Nanobody variants against an oyster Sushi domain-containing protein

Our target is a Sushi domain-containing protein from Ostreidae: MLLFRISRCPWFLITVLVPCYGSLKPGFSQLQRGHRLDRKLIQSFTEVSFLDCVTECMVTPRCKSVNYFKGANYCEINYENKTTAETNYMDSAGWVYSERGHWPKELAGACSNSTCEINQTCKHKRHSEDKFFECVLSDCGIPDQKGINLNTTRREDAIGIHRRIHASCAEGYSQSGSGQLICQSNGKWKYNSVCEDIDECLSNPCQNGGTCINNDGSYTCNV

We start from this nanobody, with each chain numbered sequentially: EVQLVESGGGVVQPGRSLRLSCAASGFTISDYPMHWVRQAPGKGLEWIGNIKRDGRTYYNPSLKSLVTISRDDSTNTLYLQMNSLRAEDTAIYYCARDADDDGSGLFDYWGKGTLVTVSS

Predicted starting complex, target first:
């Protein structure tokens, strides 16, 4: 007697043991034509359809939205949306913006139930019958080294593997290198000596005999 | 309210043919490019083809000889004819409305799908 599986799917297969995945629900995408989210890029893709673009977002846990330019079949997936990055949401002719939350998770197929980490993306396995997906590194995350300011990143900057970010330094820090962060294949940023704390105490800023204490990005005067 | 309801799925034997229907309401089906897509178990979505507003059809090259898309404007219904079905055609089949006049696949509405199982 062969094993058969009854699953939570609305459809039942009784002749073989088959993984069962949910179906797409009826819905609508809430497309926002003529808009793009600027400078919050995980990764970009060329020669893809709009549906492929949305799918790349759905398989990437960090992704919150997509930008798509249909004139060039060009896709960008973003780690923010218009609510979390309002000032980056711009009019952009020829672009379409859409948010992850407007699409059903079932669009990701086998990846809809994956346990990939936030810095990973889910890929369909080509040669395995016992597992339909694998998790691979997607990005290095948002840089969090002390003293880094990301508000001046360039349009093409991205956090994805092999991508780079041009950072500036926060107040109280000086740039000691190129200002570029390179996302390495191991998922870690390579910092090209971006920002170092300025020892404000060297200028003797405390008056009336106060003792200067240098802090990261600032100073304190003790009397 | 825009609705798309797929029907005609079921269990069929390999080599047989099957016709799927998509009943549209809340809009005139000939005013939009309409698409068929499918999702096999454990796979992503696969585009099957479309029908443009003027009635011209375009197909995924890998499926072109096996499928035909048509539309009946009097019943506001989209059809997918599938021939010579194989086990790999087992999937949930969806119809989708295109928001763009050029048929570029900017899907704004889709139905819940209809399951086709090809099994001996």
């Amino acid at each position: 007697m062969l094993l058969f599986r009854i699953s939570r799917c609305p459809w039942f297969l009784i002749t073989v043991l088959v993984p069962c995945y949910g179906s797409l629900k009826p819905g609508f995408s809430q497309l926002q034509r003529g808009h793009r989210l600027d400078r919050k890029l995980i990764q970009s893709f060329t020669e893809v359809s709009f549906l492929d673009c949305v799918t790349e977002c759905m398989v990437t846990p960090r992704c919150k939205s997509v930008n798509y330019f249909k004139g060039a079949n060009y896709c960008e997936i973003n780690y923010e949306n218009k609510t979390t990055a309002e000032t980056n949401y711009m009019d952009s002719a020829g672009w379409v913006y859409s948010e992850r939350g407007h699409w059903p998770k079932e669009l990701a197929g086998a990846c809809s139930n994956s346990t990939c980490e936030i810095n990973q993306t889910c890929k369909h396995k080509r040669h395995s019958e016992d597992k339909f997906f694998e998790c691979v590194l997607s990005d290095c995350g948002i840089p969090d080294q002390k003293g880094i300011n990301l508000n001046t990143t360039r349009r093409e900057d991205a956090i994805g593997i092999h991508r780079r970010i041009h950072a500036s330094c926060a107040e109280g820090y000086s740039q000691s290198g190129s200002g570029q962060l390179i996302c390495q294949s191991n998922g870690k940023w390579k910092y090209n000596s971006v920002c170092e704390d300025i020892d404000e105490c060297l200028s003797n800023p405390c008056q009336n005999g106060g003792t200067c204490i240098n802090n990261d990005g600032s100073y304190t005067c003790n009397v | 309210e825009v609705q798309l309801v797929e029907s005609g799925g079921g269990v069929v034997q390999p080599g047989r043919s099957l016709r799927l229907s998509c009943a549209a309401s809340g809009f005139t089906i000939s005013d939009y490019p309409m698409h068929w897509v499918r999702q096999a178990p454990g796979k992503g979505l696969e585009w099957i083809g479309n029908i443009k507003r003027d009635g011209r059809t375009y197909y995924n090259p890998s499926l072109k000889s096996l499928v035909t898309i048509s539309r009946d404007d009097s019943t506001n219904t989209l059809y997918l004819q599938m021939n010579s079905l194989r086990a790999e055609d087992t999937a949930i089949y969806y119809c989708a409305r295109d928001a763009d006049d050029d048929g570029s696949g900017l899907f704004d509405y889709w139905g819940k799908g209809t399951l086709v199982t090809v099994s001996s």

Every structure and outcome here comes from comparing computed predictions, and none is measured.

We begin with F107S, in the binder's CDR3 loop. F107 rests against target L51, and its backbone hydrogen-bonds to target S29. Looking at F107S, the predicted verdict is strongly unfavorable. No reliable binding arrangement emerges, perhaps because a small, polar serine cannot cover the leucine.

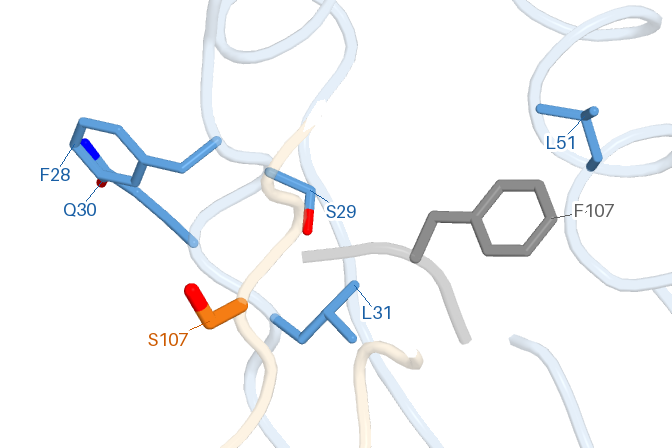
F107S overlaid on the earlier pose, with the old side chain gray, the new one orange, and target residues, including S29 and L51, blue. Here and below, any dashes link polar atoms that lie close in one sampled model; the text counts only contacts that most of the models share.

Next, F107H with D108G changes that same contact with target L51, along with a neighbor whose backbone pairs with target S29. These mutations, placed in the working design, shift predicted binding sharply for the worse. The binder cannot be placed with confidence. Histidine's polarity or glycine's flexibility could be responsible.

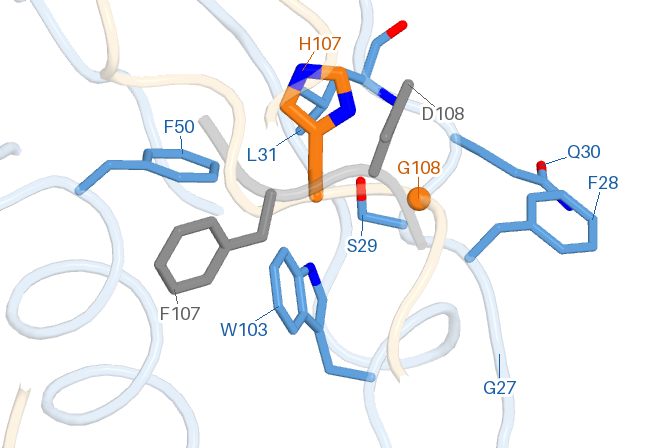
F107H and D108G overlaid on the earlier pose, near target F28, S29 and L31.

Now take F107I with Y109L, where the old rings touch target L51 and F28, respectively. Predicted affinity stands above that of the working design, so we carry both forward. The new residues keep those contacts, binder L106 reaches target Y68, and framework I92 and L115 leave target W11. A smaller hydrophobic residue may suit position 107, though this pair cannot establish that.

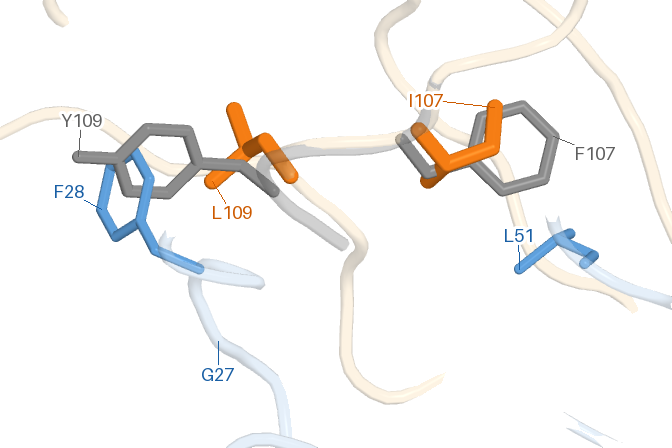
F107I and Y109L with target G27, F28 and L51.

Then come D101E and I107V. D101 has no steady partner, while I107 contacts target S29 and L51. For this pair, predicted binding goes up, and both mutations join the working design. Valine preserves the contacts, E101 stays free, and binder D100 gains a salt bridge to target R33. The more compact valine may let the loop settle, although neither mutation is tested alone.

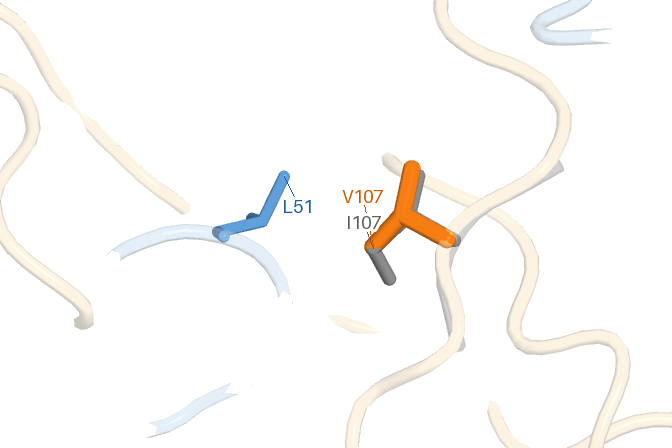
I107V beside target L51.

Consider E101D with D108Y. E101 makes no lasting contact, but D108 lies against target F28 and L31 and pairs backbones with S29. When it comes to these mutations, modelled binding gets much worse. Tyrosine keeps target S29 and L31, but the binder shifts, losing V107's bond to target S29 and L106's contact with target Y68. The added bulk at 108 is the likelier cause.

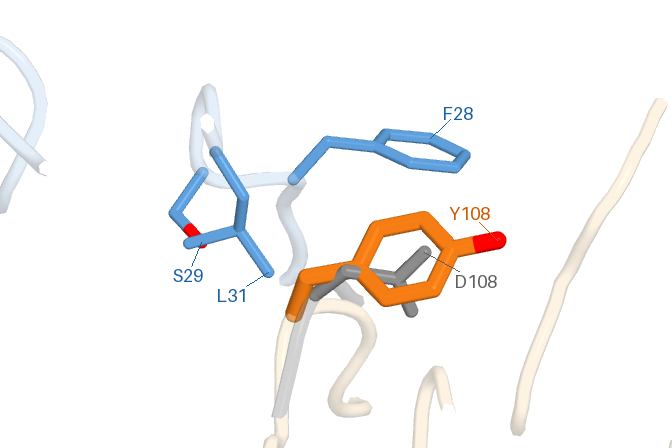
D108Y with target F28, S29 and L31.

A99S with D108L replaces the same aspartate, plus an alanine whose backbone bonds to target R33. The binder carrying them is predicted to fall far short of the working design. Its placement is uncertain, so we have no contacts to explain the loss or divide the blame.

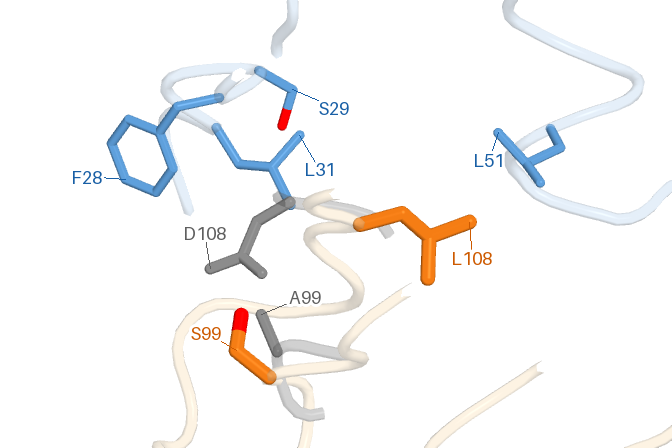
A99S and D108L overlaid on the earlier pose, near target F28, S29 and L31.

L109Y returns the starting residue to a position where leucine only grazes target G27 and F28. The computed verdict on binding is favorable, and we keep it. Tyrosine sits against target F28, plausibly because a broad ring meets another ring better than leucine does. This suggests that the earlier gain from F107I with Y109L came from position 107.

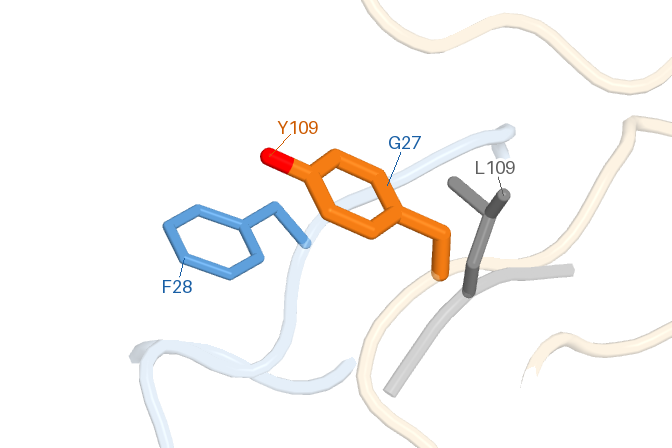
L109Y beside target G27 and F28.

We turn to D102S with G105R. D102 forms a salt bridge with target K70, and G105 brushes target F50 and L51. Placed in the working design, the pair shifts predicted binding unfavorably. Arginine reaches target S49, and binder S104 picks up target F50, Y68 and N73. However, the salt bridge disappears, D100 no longer nestles against target K70, and V107 loses target W103. The new contacts apparently do not repay those losses.

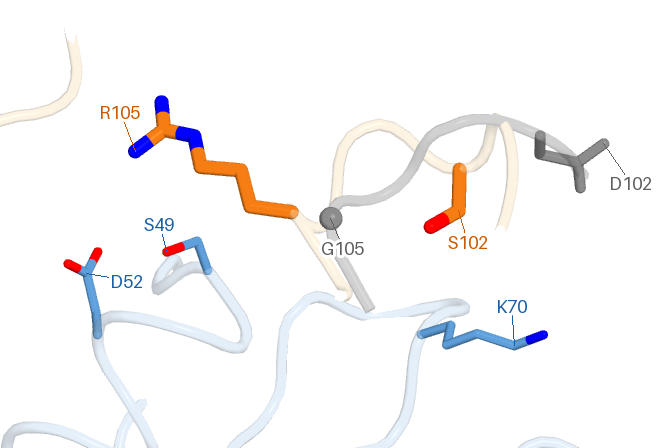
D102S and G105R with target S49, D52 and K70.

What about G105E alone, at that light contact with target F50 and L51? Expected affinity stands far below that of the working design. Glutamate merely skims target S49 and F50, and binder I92 regains target W11, which hardly explains the drop. The loop may need glycine's small size or backbone freedom here.

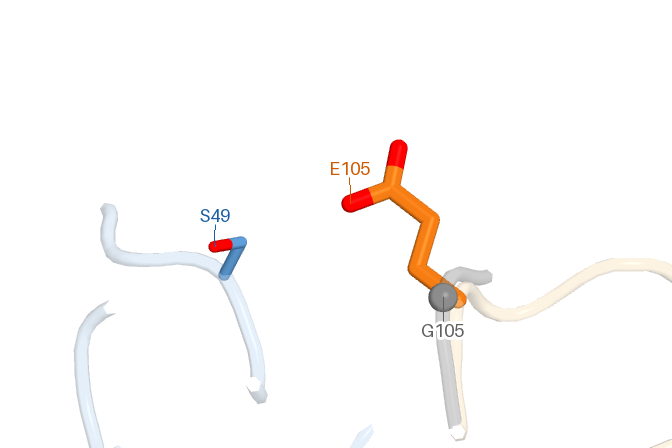
G105E near target S49.

S104W changes a serine that leans on target K70. With this mutation, predicted binding goes down steeply. Tryptophan touches target K70 and N73, but binder D102 loses its salt bridge to that lysine. The large ring probably disturbs the charge pairing.

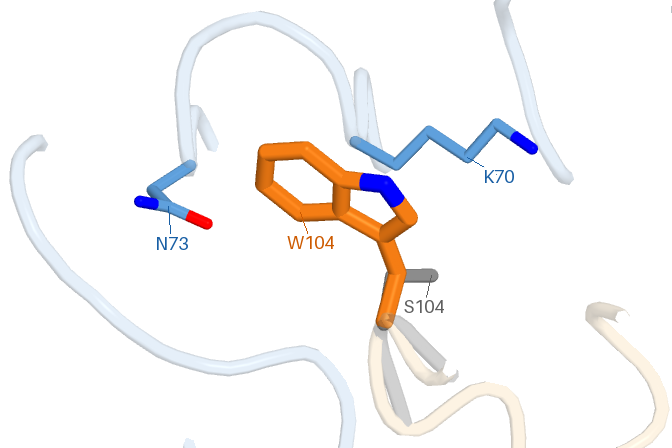
S104W with target K70 and N73.

Our next design combines L106D and D108S. L106 lies against target F50, Y68 and V96, while D108 meets target F28, S29 and L31. Here, modelled binding gets far worse, and no dependable complex emerges. Putting a charge on that hydrophobic patch is probably costly, though the serine may contribute.

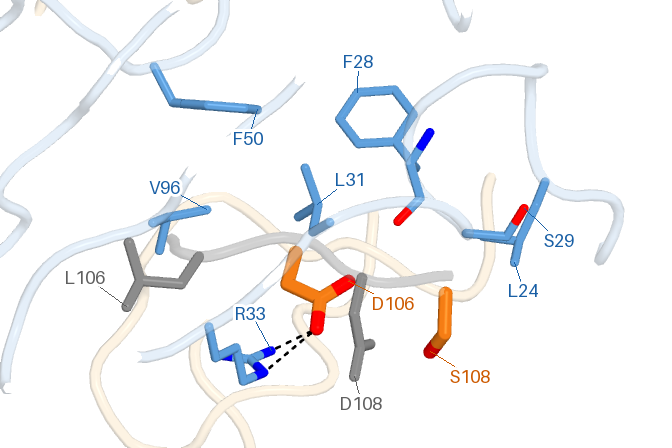
L106D and D108S overlaid on the earlier pose, near target F28, L31, F50 and V96.

L106Y with V107F changes the leucine on that same patch and the valine touching target L51 and W103. This binder is expected to underperform the working design by a wide margin. Its position on the target is unresolved. Two aromatic rings may be more than these neighboring sites can hold.

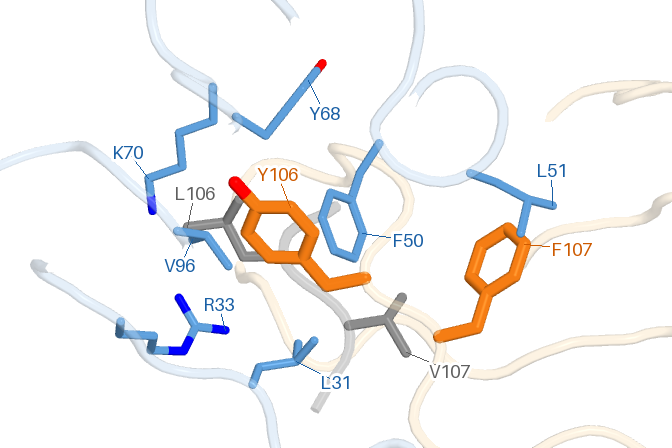
L106Y and V107F overlaid on the earlier pose, near target F50, L51, Y68 and V96.

Now we pair S104G with D108S, at the residues touching target K70 and target F28, S29 and L31, respectively. The predicted verdict is heavily unfavorable. There is no trustworthy structure to inspect, but trimming both side chains could remove support for the loop.

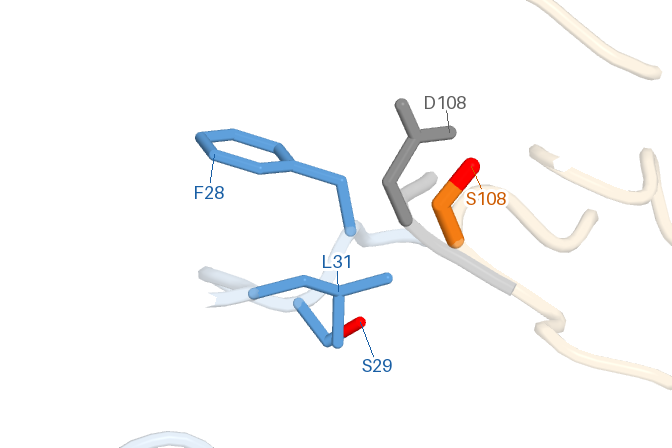
D108S with target F28, S29 and L31.

E101V replaces a glutamate that only just reaches target R33. Placed in the working design, it leaves predicted binding about where it was, and we retain E101. Valine finds no steady partner. This position seems to matter little, which points toward I107V and D108Y as the influential mutations in their earlier pairs.

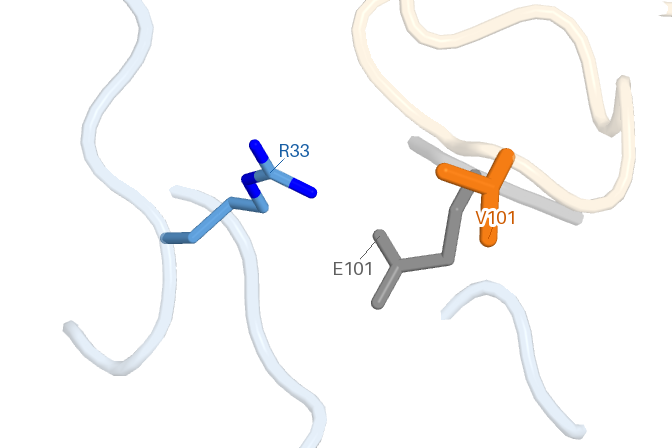
E101V near target R33.

Take D100Q with S104N. D100 forms salt bridges with target R33 and K70, and S104 touches the same lysine. Computed affinity stands far below that of the working design, with no convincing placement. Glutamine cannot form those salt bridges, a plausible cause, although the asparagine's effect is not separated.

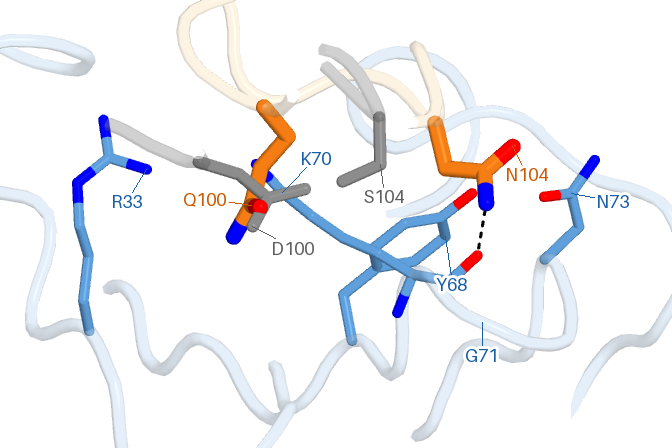
D100Q and S104N with target R33, K70 and N73.

S104E with G105W changes the serine beside target K70 and the glycine skirting target F50 and L51. Predicted binding goes down sharply, and the arrangement of the complex is uncertain. Any attraction between glutamate and lysine may be outweighed by crowding in this stretch of the loop.

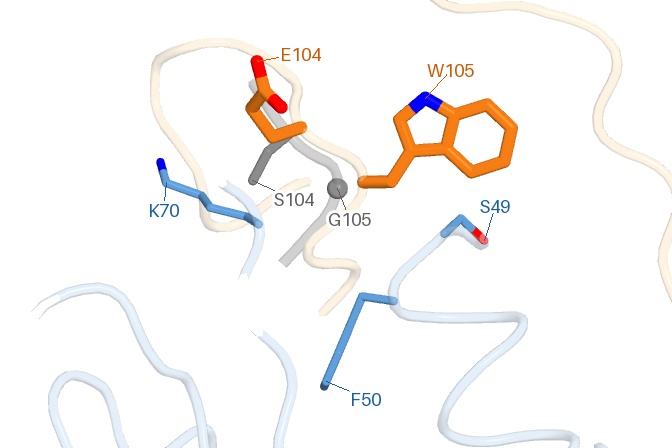
S104E and G105W with target S49, F50 and K70.

V107F with D108F replaces two residues whose backbones bond to target S29. The valine also touches target L51 and W103, and the aspartate target F28 and L31. With this pair, modelled binding gets much worse. The binder shifts, putting F107 on target F28 and F108 on target L51. Binder D98 gains a salt bridge to target K70, but A99 loses its bond to target R33, and both S29 bonds disappear. The rings seem too large for the original fit.

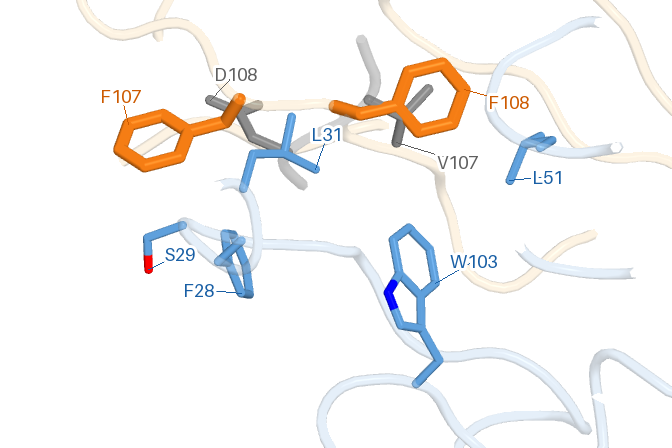
V107F and D108F with target F28, S29, L31, L51 and W103.

The best design overall is the one reached with L109Y. It differs from the start by D101E and F107V, has a confidently modelled interface, and is predicted to bind far better: EVQLVESGGGVVQPGRSLRLSCAASGFTISDYPMHWVRQAPGKGLEWIGNIKRDGRTYYNPSLKSLVTISRDDSTNTLYLQMNSLRAEDTAIYYCARDADEDGSGLVDYWGKGTLVTVSS

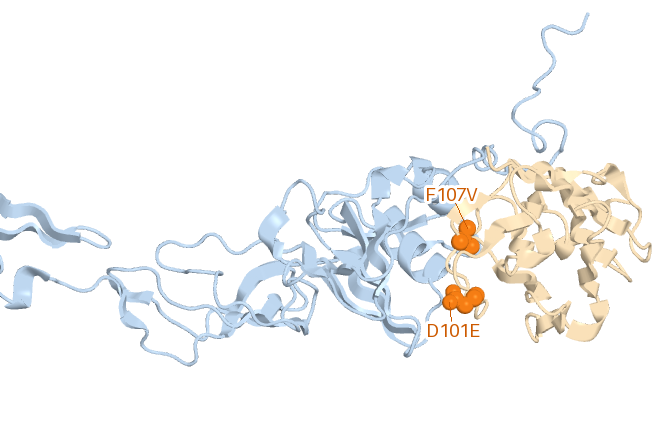
The whole final complex, with the target pale blue, the binder pale orange, and the side chains from D101E and F107V as orange spheres.

So what does this target want? The predictions favor an interface shared between the framework and CDR3. Binder W110 lies across target residues 24 to 29, W103 and P104, supported by binder Q39, L45, I92, Y94 and K112. These framework positions are never varied, so their role is inferred from contacts alone.

In CDR3, the predictions favor moderately sized hydrophobic side chains: leucine at 106 for target F50, Y68 and V96, and valine at 107 for target L51 and W103. They favor tyrosine at 109 against target F28, and aspartates at 100 and 102 for the positive patch of target R33 and K70. Aspartate at 108, whose backbone pairs with target S29, looks worth keeping, though it is only ever replaced alongside another mutation. Position 101 appears tolerant, while serine at 104 and glycine at 105 fare best. The predictions argue against polar residues at 106 and 107, losing the salt bridges, and adding bulk at 104 through 108.